A binder for this site on the Prp3 C-terminal domain-containing protein of Entamoeba faces several kinds of chemistry at once. An exposed strand offers backbone hydrogen bonds, the helices beside it present aromatic and aliphatic side chains, and flexible charged and amide groups surround both. The binder here is a nanobody of 124 residues. All structures are predicted, and every gain or loss in binding is a computational model's judgment of them, not a measurement.

Target sequence: MARKEMELRRQEHERENHERMKTPSEKKRIKKEKNDKIIESQGIFMVGFKFTSIDEKMINKCRHKSKELFMKGVILYTDYKGLIIVEGTQKSIIKFERMITKENQKIGENKFIKLWEGKRQRFSFNSLTSERYVEEKSVIEILQLKQLEFLWKIS

Starting nanobody: DVQLVESGGGLVQPGGSLRLSCAASGFTFSDYIMSWFRQAPGKEREFIGAIGPDGGDTYYAVSEKGRFTISRDNSKNTLYLQMNSLRPEDTAVYYCAALKAGSGGLTDDDIDYWGQGTLVTVSS

Structure prediction before any mutation:
């Protein structure tokens, strides 16, 4: 009785240590696999934030955060209006929103404003990119390919 | 002749529920993004939600806070809005709207078709 119980506890302790000693690449692969299973079972969530201007520092923060959270999306903007659109698990969306809230607090104003939430059957975008255009027509054409152009019109 | 006809509005007590319908005719319903808007007295028209042509993609304005559910039945050419936990501030005329998927446009006025609206009053 006691000998079997001690062996089971030892085996459990060894399993926990193995999990802790996994390489960074191995941990990231496991997180990605878990994220992909959640997408398969729960679907794809999407959120949009409007802004009037954005700098390269903020673009890089969005790109880095989306990569960390296994999200996809796009930043589309002109000189006076833009949208950040990101897609992922519901948990990833909440974490991305938290980053936006922190950036707004740092600035002291609501520069990036959440407009809408969505649920999609398929990913609309690839890894997050940023694309600057002179004319809104160009932005609308990109969004039309994804059936998202109406979201630009309501912002 | 294109028609969008909303129904299901009326008087309801706070905390109640209503289901709005929008019957469509005169166009190929399954080619259109369908949406709900509302307009309270003295206020601008407000986006509520939208649903893609096949019903698989949905979108909601953040203001409704998860109380509303948009759906469609393409076999009946009908759009729906289920409204729960209704509050006095939800009192408005509710409109359905249609936009042909991929048609494009640069302004808020690029909605292809609007319904006539149905009044929802939330009051004790």
């Amino acid at each position: 009785m006691a000998r079997k119980e001690m062996e089971l506890r030892r085996q459990e302790h060894e399993r926990e240590n193995h999990e802790r000693m996994k390489t960074p690449s191995e941990k990231k692969r496991i997180k990605k696999e878990k994220n992909d299973k959640i997408i398969e079972s729960q679907g794809i969530f999407m959120v949009g934030f409007k802004f009037t201007s954005i700098d390269e520092k903020m673009i890089n923060k969005c790109r880095h955060k989306s990569k960390e959270l296994f999200m996809k999306g796009v930043i589309l903007y002109t000189d006076y209006k833009g949208l950040i659109i990101v897609e992922g698990t519901q948990k990833s969306i909440i974490k991305f929103e938290r980053m936006i809230t922190k950036e707004n607090q740092k600035i002291g104003e609501n520069k990036f404003i959440k407009l809408w939430e969505g649920k999609r059957q398929r990913f609309s975008f690839n890894s997050l990119t940023s694309e600057r255009y002179v004319e809104e027509k160009s932005v609308i054409e990109i969004l039309q390919l994804k059936q998202l152009e109406f979201l630009w019109k309501i912002s | 002749d294109v028609q969008l006809v909303e129904s299901g509005g009326g008087l309801v007590q706070p905390g109640g529920s209503l289901r709005l319908s929008c019957a469509a005719s005169g166009f190929t319903f399954s080619d259109y993004i369908m949406s709900w808007f509302r307009q309270a007295p003295g206020k601008e028209r407000e986006f509520i939600g939208a649903i893609g042509p096949d019903g698989g993609d949905t979108y909601y304005a953040v203001s409704e806070k998860g109380r509303f559910t948009i759906s469609r039945d393409n076999s009946k050419n009908t759009l729906y809005l289920q409204m729960n936990s209704l509050r006095p501030e939800d009192t408005a005329v509710y409109y359905c709207a249609a936009l042909k998927a991929g048609s494009g446009g640069l302004t808020d006025d690029d909605i292809d078709y609007w319904g006539q609206g149905t009044l929802v009053t939330v009051s004790s």

Numbering runs sequentially along each chain and follows no antibody scheme. At the start, nanobody T58, Y60 and V62 pair backbone to backbone with target K119, E117 and L115, while nanobody I33, A50, Y59 and L99 gather around target F150. Each trial changes the template, meaning the best nanobody so far, and only a predicted improvement replaces it.

The first trial is Y59F+G102F. In CDR2, Y59 lies against target W116, G118, R120, L148, F150 and L151 and hydrogen-bonds to R120; in CDR3, G102 grazes target Q144 and E149. The computed verdict is neutral for binding. F59 keeps the ring's contacts and adds target M46 but loses the hydrogen bond, while F102 rests on target Q144. The ring may matter more than its hydroxyl.

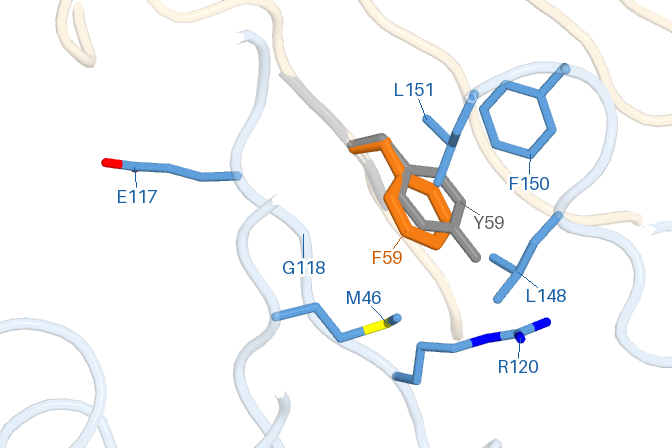
Y59F is shown with the old side chain in gray, the new in orange, and target residues including M46, R120 and F150 in blue. Dashes in these pictures mark polar contacts in a single prediction; the text counts only contacts that most of the models share.

S103T+L106F alters CDR3, where S103 brushes target Q144 and L106 leans on target K137 and I140. Predicted engagement is comparable to the template's. T103 remains marginal, F106 finds no steady partner, and framework F47 gains contact with target F150. The leucine's contacts seem to be worth little.

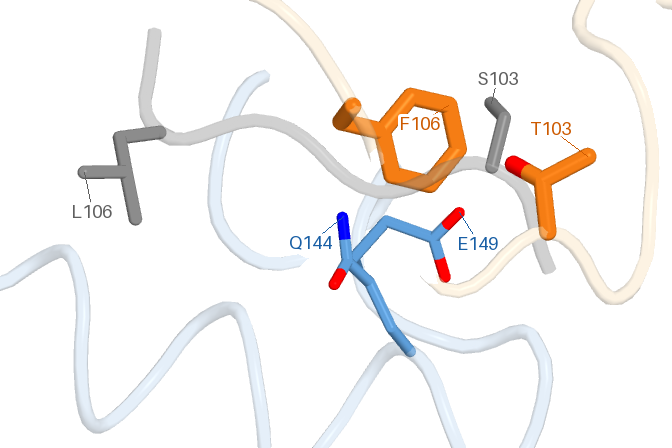
S103T+L106F is shown with target Q144 and E149, the old binder laid onto the new pose.

D57E+Y59L changes that same tyrosine along with D57, which lies against target R120, forms a salt bridge with it and hydrogen-bonds to the backbone of target Q121. This variant is predicted to bind far worse. It cannot be placed reliably on the target, so its contacts are unknown. A longer acid may misplace the charge, and leucine may not cover what a flat ring does, but the trial cannot separate the two.

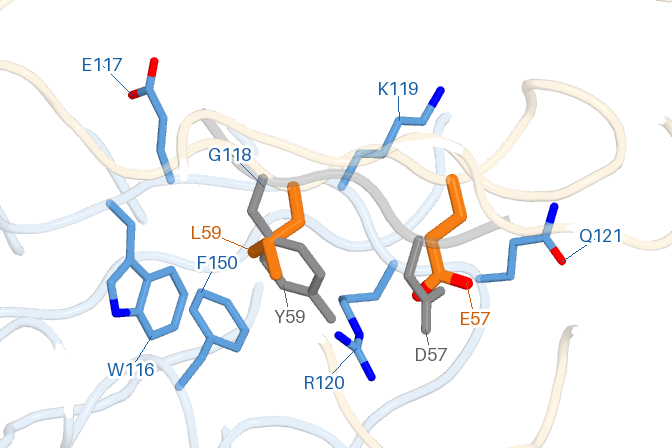
D57E+Y59L is shown with target residues including W116, R120, Q121 and F150.

T107I+D110Q concerns two CDR3 neighbors of target K153, which T107 skims and D110 presses against. Predicted affinity comes out even with the template. I107 now meets the lysine while Q110 recedes, so one contact may simply replace another.

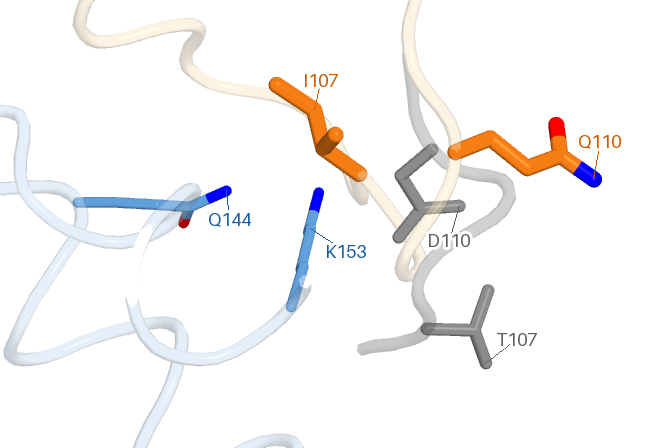
T107I+D110Q is shown with target Q144 and K153, the old binder laid onto the new pose.

I33L+L106S replaces the CDR1 isoleucine on target F150 and the leucine on target K137 and I140. The computed verdict is stabilizing for binding, and the variant becomes the template. L33 still touches F150, now joined by nanobody F47, while S106 has no steady contact. A better fit around the target ring or a more polar loop surface could be responsible, but the contacts do not settle it.

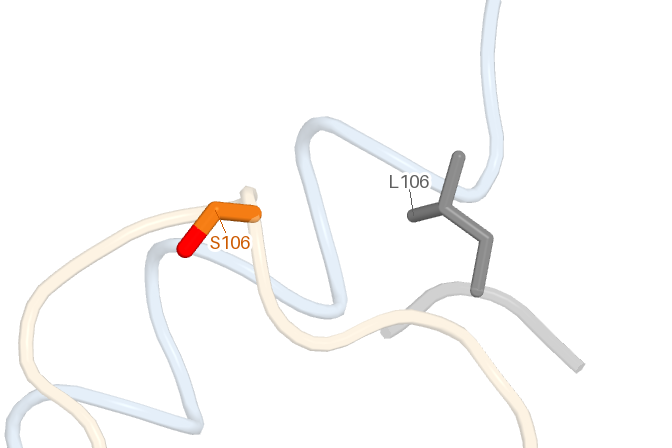
L106S is shown with the old binder laid onto the new pose and no target residue near enough to draw.

A101P+D108I returns to CDR3, where A101 sits against target Q147 and D108 only just reaches target Q144 and K153. Modelled engagement improves, and both changes enter the template. P101 keeps the Q147 contact, and I108 touches target I154 and makes a backbone hydrogen bond with K153. Nanobody L99 trades target E149 for K153, and the backbone of nanobody G102 bonds to target Q144 and E149. Proline may organize the loop while isoleucine supplies a nonpolar partner, though neither is tested alone.

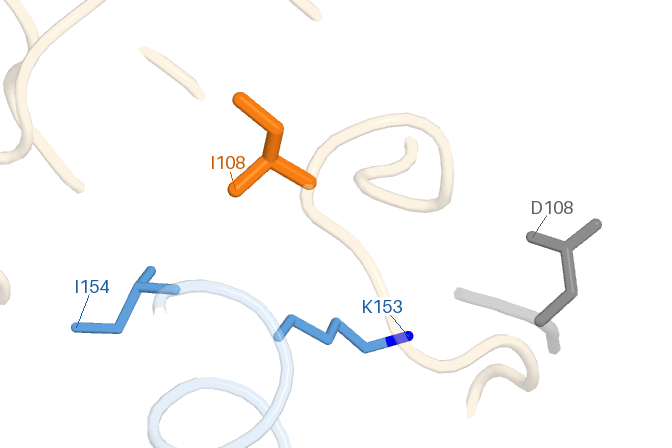
D108I is shown with target K153 and I154, the old binder laid onto the new pose.

D57Y+G105Q replaces the aspartate paired with target R120 and a glycine whose backbone now bonds to target K153. The variant is expected to bind far worse. Y57 still touches R120 and hydrogen-bonds to target Q147, but the salt bridge and the bond to target Q121 are gone. The Q105 backbone turns to target Q144, and nanobody Y59 leaves target F150. Loss of the charge pair is a plausible cause, perhaps compounded by a rearranged CDR3.

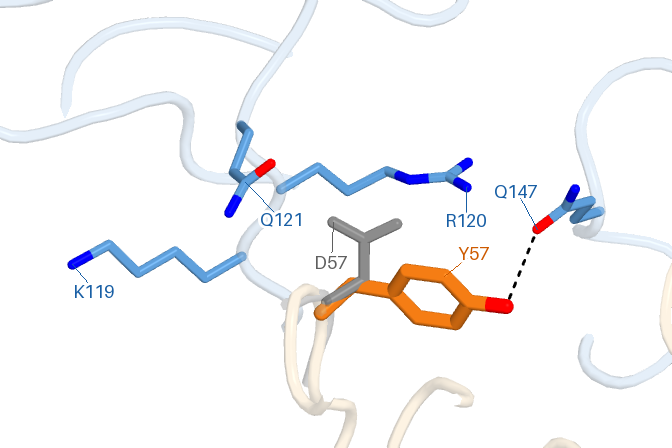
D57Y is shown with target K119, R120, Q121 and Q147.

G105L+S106L changes the same glycine and its neighbor, which in this template lies on target E136 and I140. Predicted affinity comes out behind. L106 reaches target K137, but the backbone bonds from positions 104 and 105 to target K153 disappear, as does the contact of nanobody I108 with target I154. The loop may need a backbone shape that glycine adopts more easily than leucine.

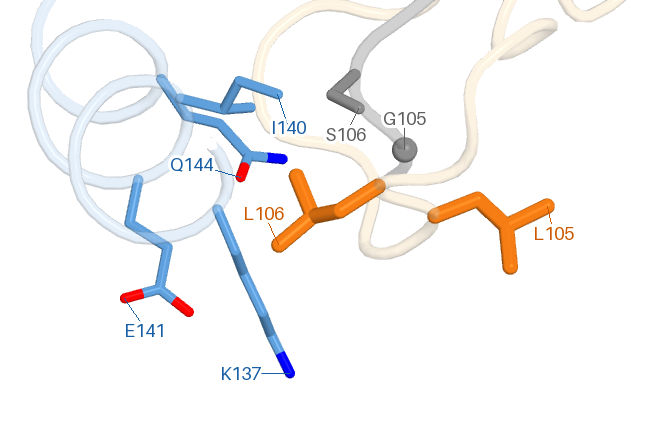
G105L+S106L is shown with target K137, I140, E141 and Q144, the old binder laid onto the new pose.

Y59R+L99P involves the tyrosine that spans the target's strand and F150, and the CDR3 leucine touching target F150 and K153. Computed engagement is greatly reduced. No dependable bound arrangement emerges, so any explanation is conjecture. Arginine would bring positive charge close to target R120, and proline could distort the base of CDR3.

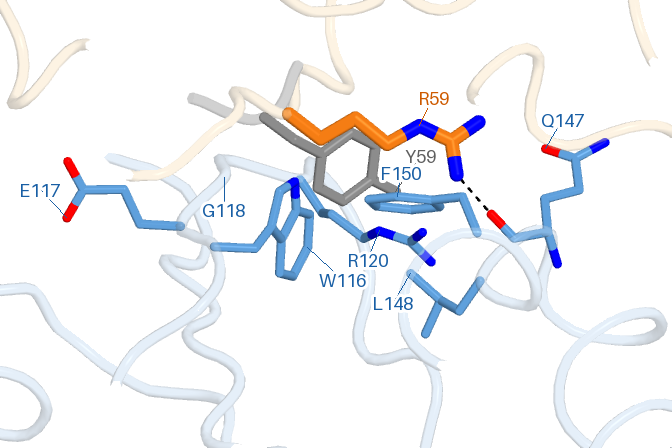
Y59R is shown with target residues including W116, R120, L148 and F150.

In D57W+T58N, the old residues provide the salt bridge to target R120 and the backbone pairing with target K119. The computed verdict is strongly destabilizing for binding. N58 preserves the pairing, whereas W57 merely rests on R120, with neither the salt bridge nor the bond to target Q121. Nanobody Y59 again loses target F150. The resemblance to the D57Y variant suggests that aromatic bulk cannot stand in for this carboxylate.

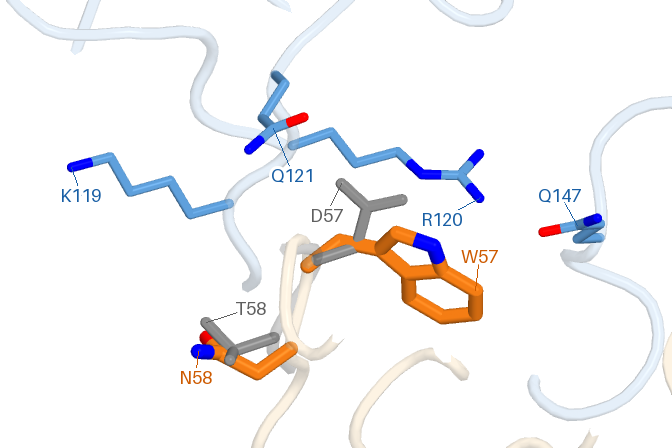
D57W+T58N is shown with target K119, R120, Q121 and Q147.

Y59F+G104E removes the hydroxyl that bonds to target R120 and replaces a glycine whose backbone bonds to target K153. The variant is predicted to bind about as well as the template. F59 again keeps the ring contacts and adds target M46, and E104 retains the backbone bond, although nanobody F47 and P101 lose target F150 and Q147 respectively. Position 104 apparently has room for a side chain.

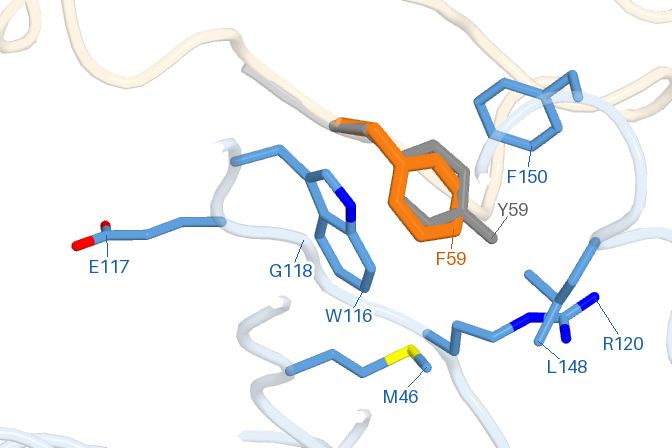
Y59F is shown with target residues including M46, W116, R120 and F150.

G56E+S106L changes a CDR2 glycine on the fringe of target K119 and Q121, and the serine on target E136 and I140. Modelled affinity comes out even. E56 touches and hydrogen-bonds to Q121 and L106 keeps E136, but nanobody L99 and G105 lose their contacts with target K153. These effects may cancel. Since leucine at 106 is tolerated here, G105L is the likelier cause of the setback with G105L+S106L.

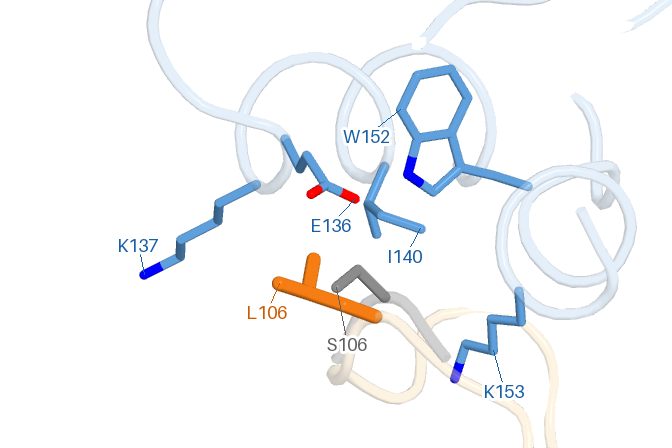
S106L is shown with target E136, K137, I140, W152 and K153.

L33I+S106M revisits the leucine beside target F150 and the serine beside target E136 and I140. The computed verdict is neutral for binding. I33 touches target Q147 and F150, M106 touches target E136 and K137, and two CDR3 backbone bonds lapse. Both positions appear permissive in this template, which leaves the earlier gain from I33L+L106S unassigned.

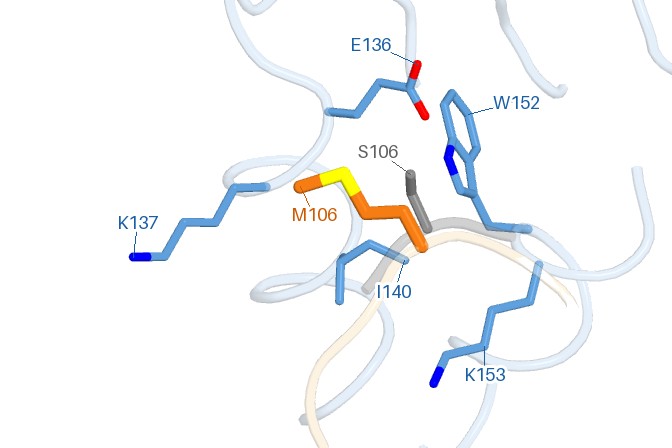
S106M is shown with target E136, K137, I140, W152 and K153.

G52S+I111L alters one residue in CDR2 and one in CDR3, neither in steady contact with the target. Predicted engagement improves, and the variant becomes the template. S52 still has no steady partner and L111 only grazes target K153, while nanobody F47 loses target F150 and nanobody Y59 loses target L148. The contacts do not explain the gain; an indirect effect on loop shape is possible.

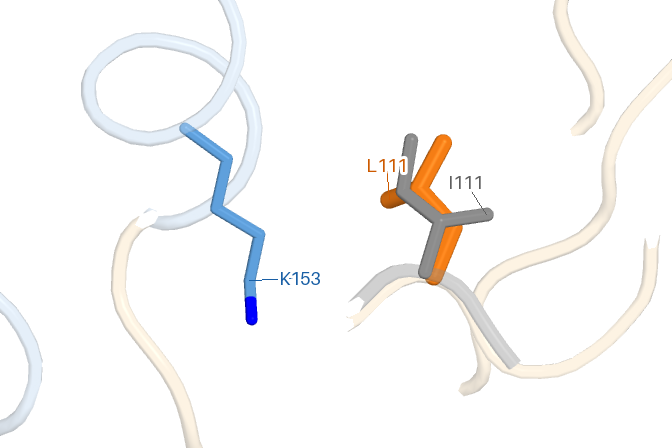
I111L is shown with target K153.

A50F+S103I enlarges the CDR2 alanine against target F150 and the serine whose backbone now bonds to target Q144. The variant is expected to bind worse. F50 still meets F150, but the I103 backbone bonds to target K153 instead. Nanobody G102 loses its bond to Q144, L99 its contact with K153, and F37 its contact with target I154. Added bulk at either position may displace its neighbors.

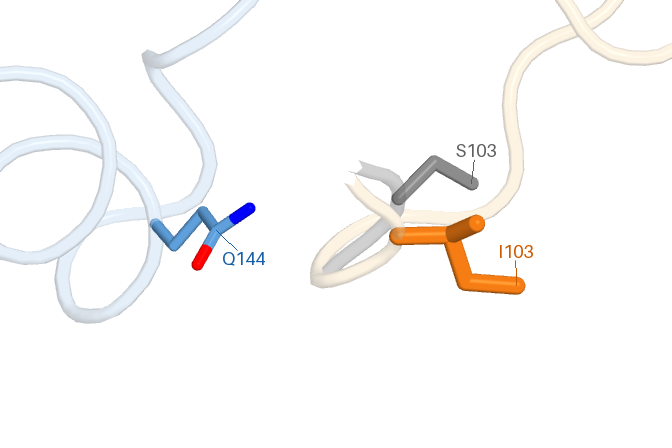
S103I is shown with target Q144.

The best design overall is therefore the template carrying I33L+G52S+A101P+L106S+D108I+I111L. It is predicted to bind far better than the start, and its interface is modelled with confidence.

Final nanobody: DVQLVESGGGLVQPGGSLRLSCAASGFTFSDYLMSWFRQAPGKEREFIGAISPDGGDTYYAVSEKGRFTISRDNSKNTLYLQMNSLRPEDTAVYYCAALKPGSGGSTIDDLDYWGQGTLVTVSS

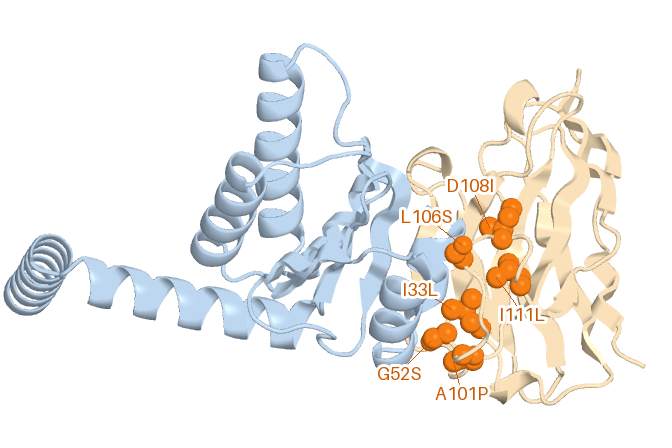
The final complex is shown with the target in pale blue, the binder in pale orange and the side chains that differ from the start as orange spheres.

The predictions favor a binder that pairs with the target strand through the backbone of positions 58, 60 and 62, with aspartate at 57 to meet target R120 and Q121. They favor an aromatic ring at 59, either tyrosine or phenylalanine, and modest nonpolar side chains around target F150: leucine or isoleucine at 33, alanine at 50 and leucine at 99. Nanobody F37, F47 and I108 cover target I154, while the backbone of residues 102 to 105 bonds to target Q144, E149 and K153. Proline at 101 with isoleucine at 108 is supported only as a pair, as is serine at 52 with leucine at 111. Position 106 accepts varied side chains.

What to avoid is also inferred from paired changes. Every variant that replaces D57, even with glutamate, or removes the ring at 59 is predicted to bind far worse. The predictions also favor keeping glycine at 105, keeping proline out of 99, and not enlarging 50 and 103 together.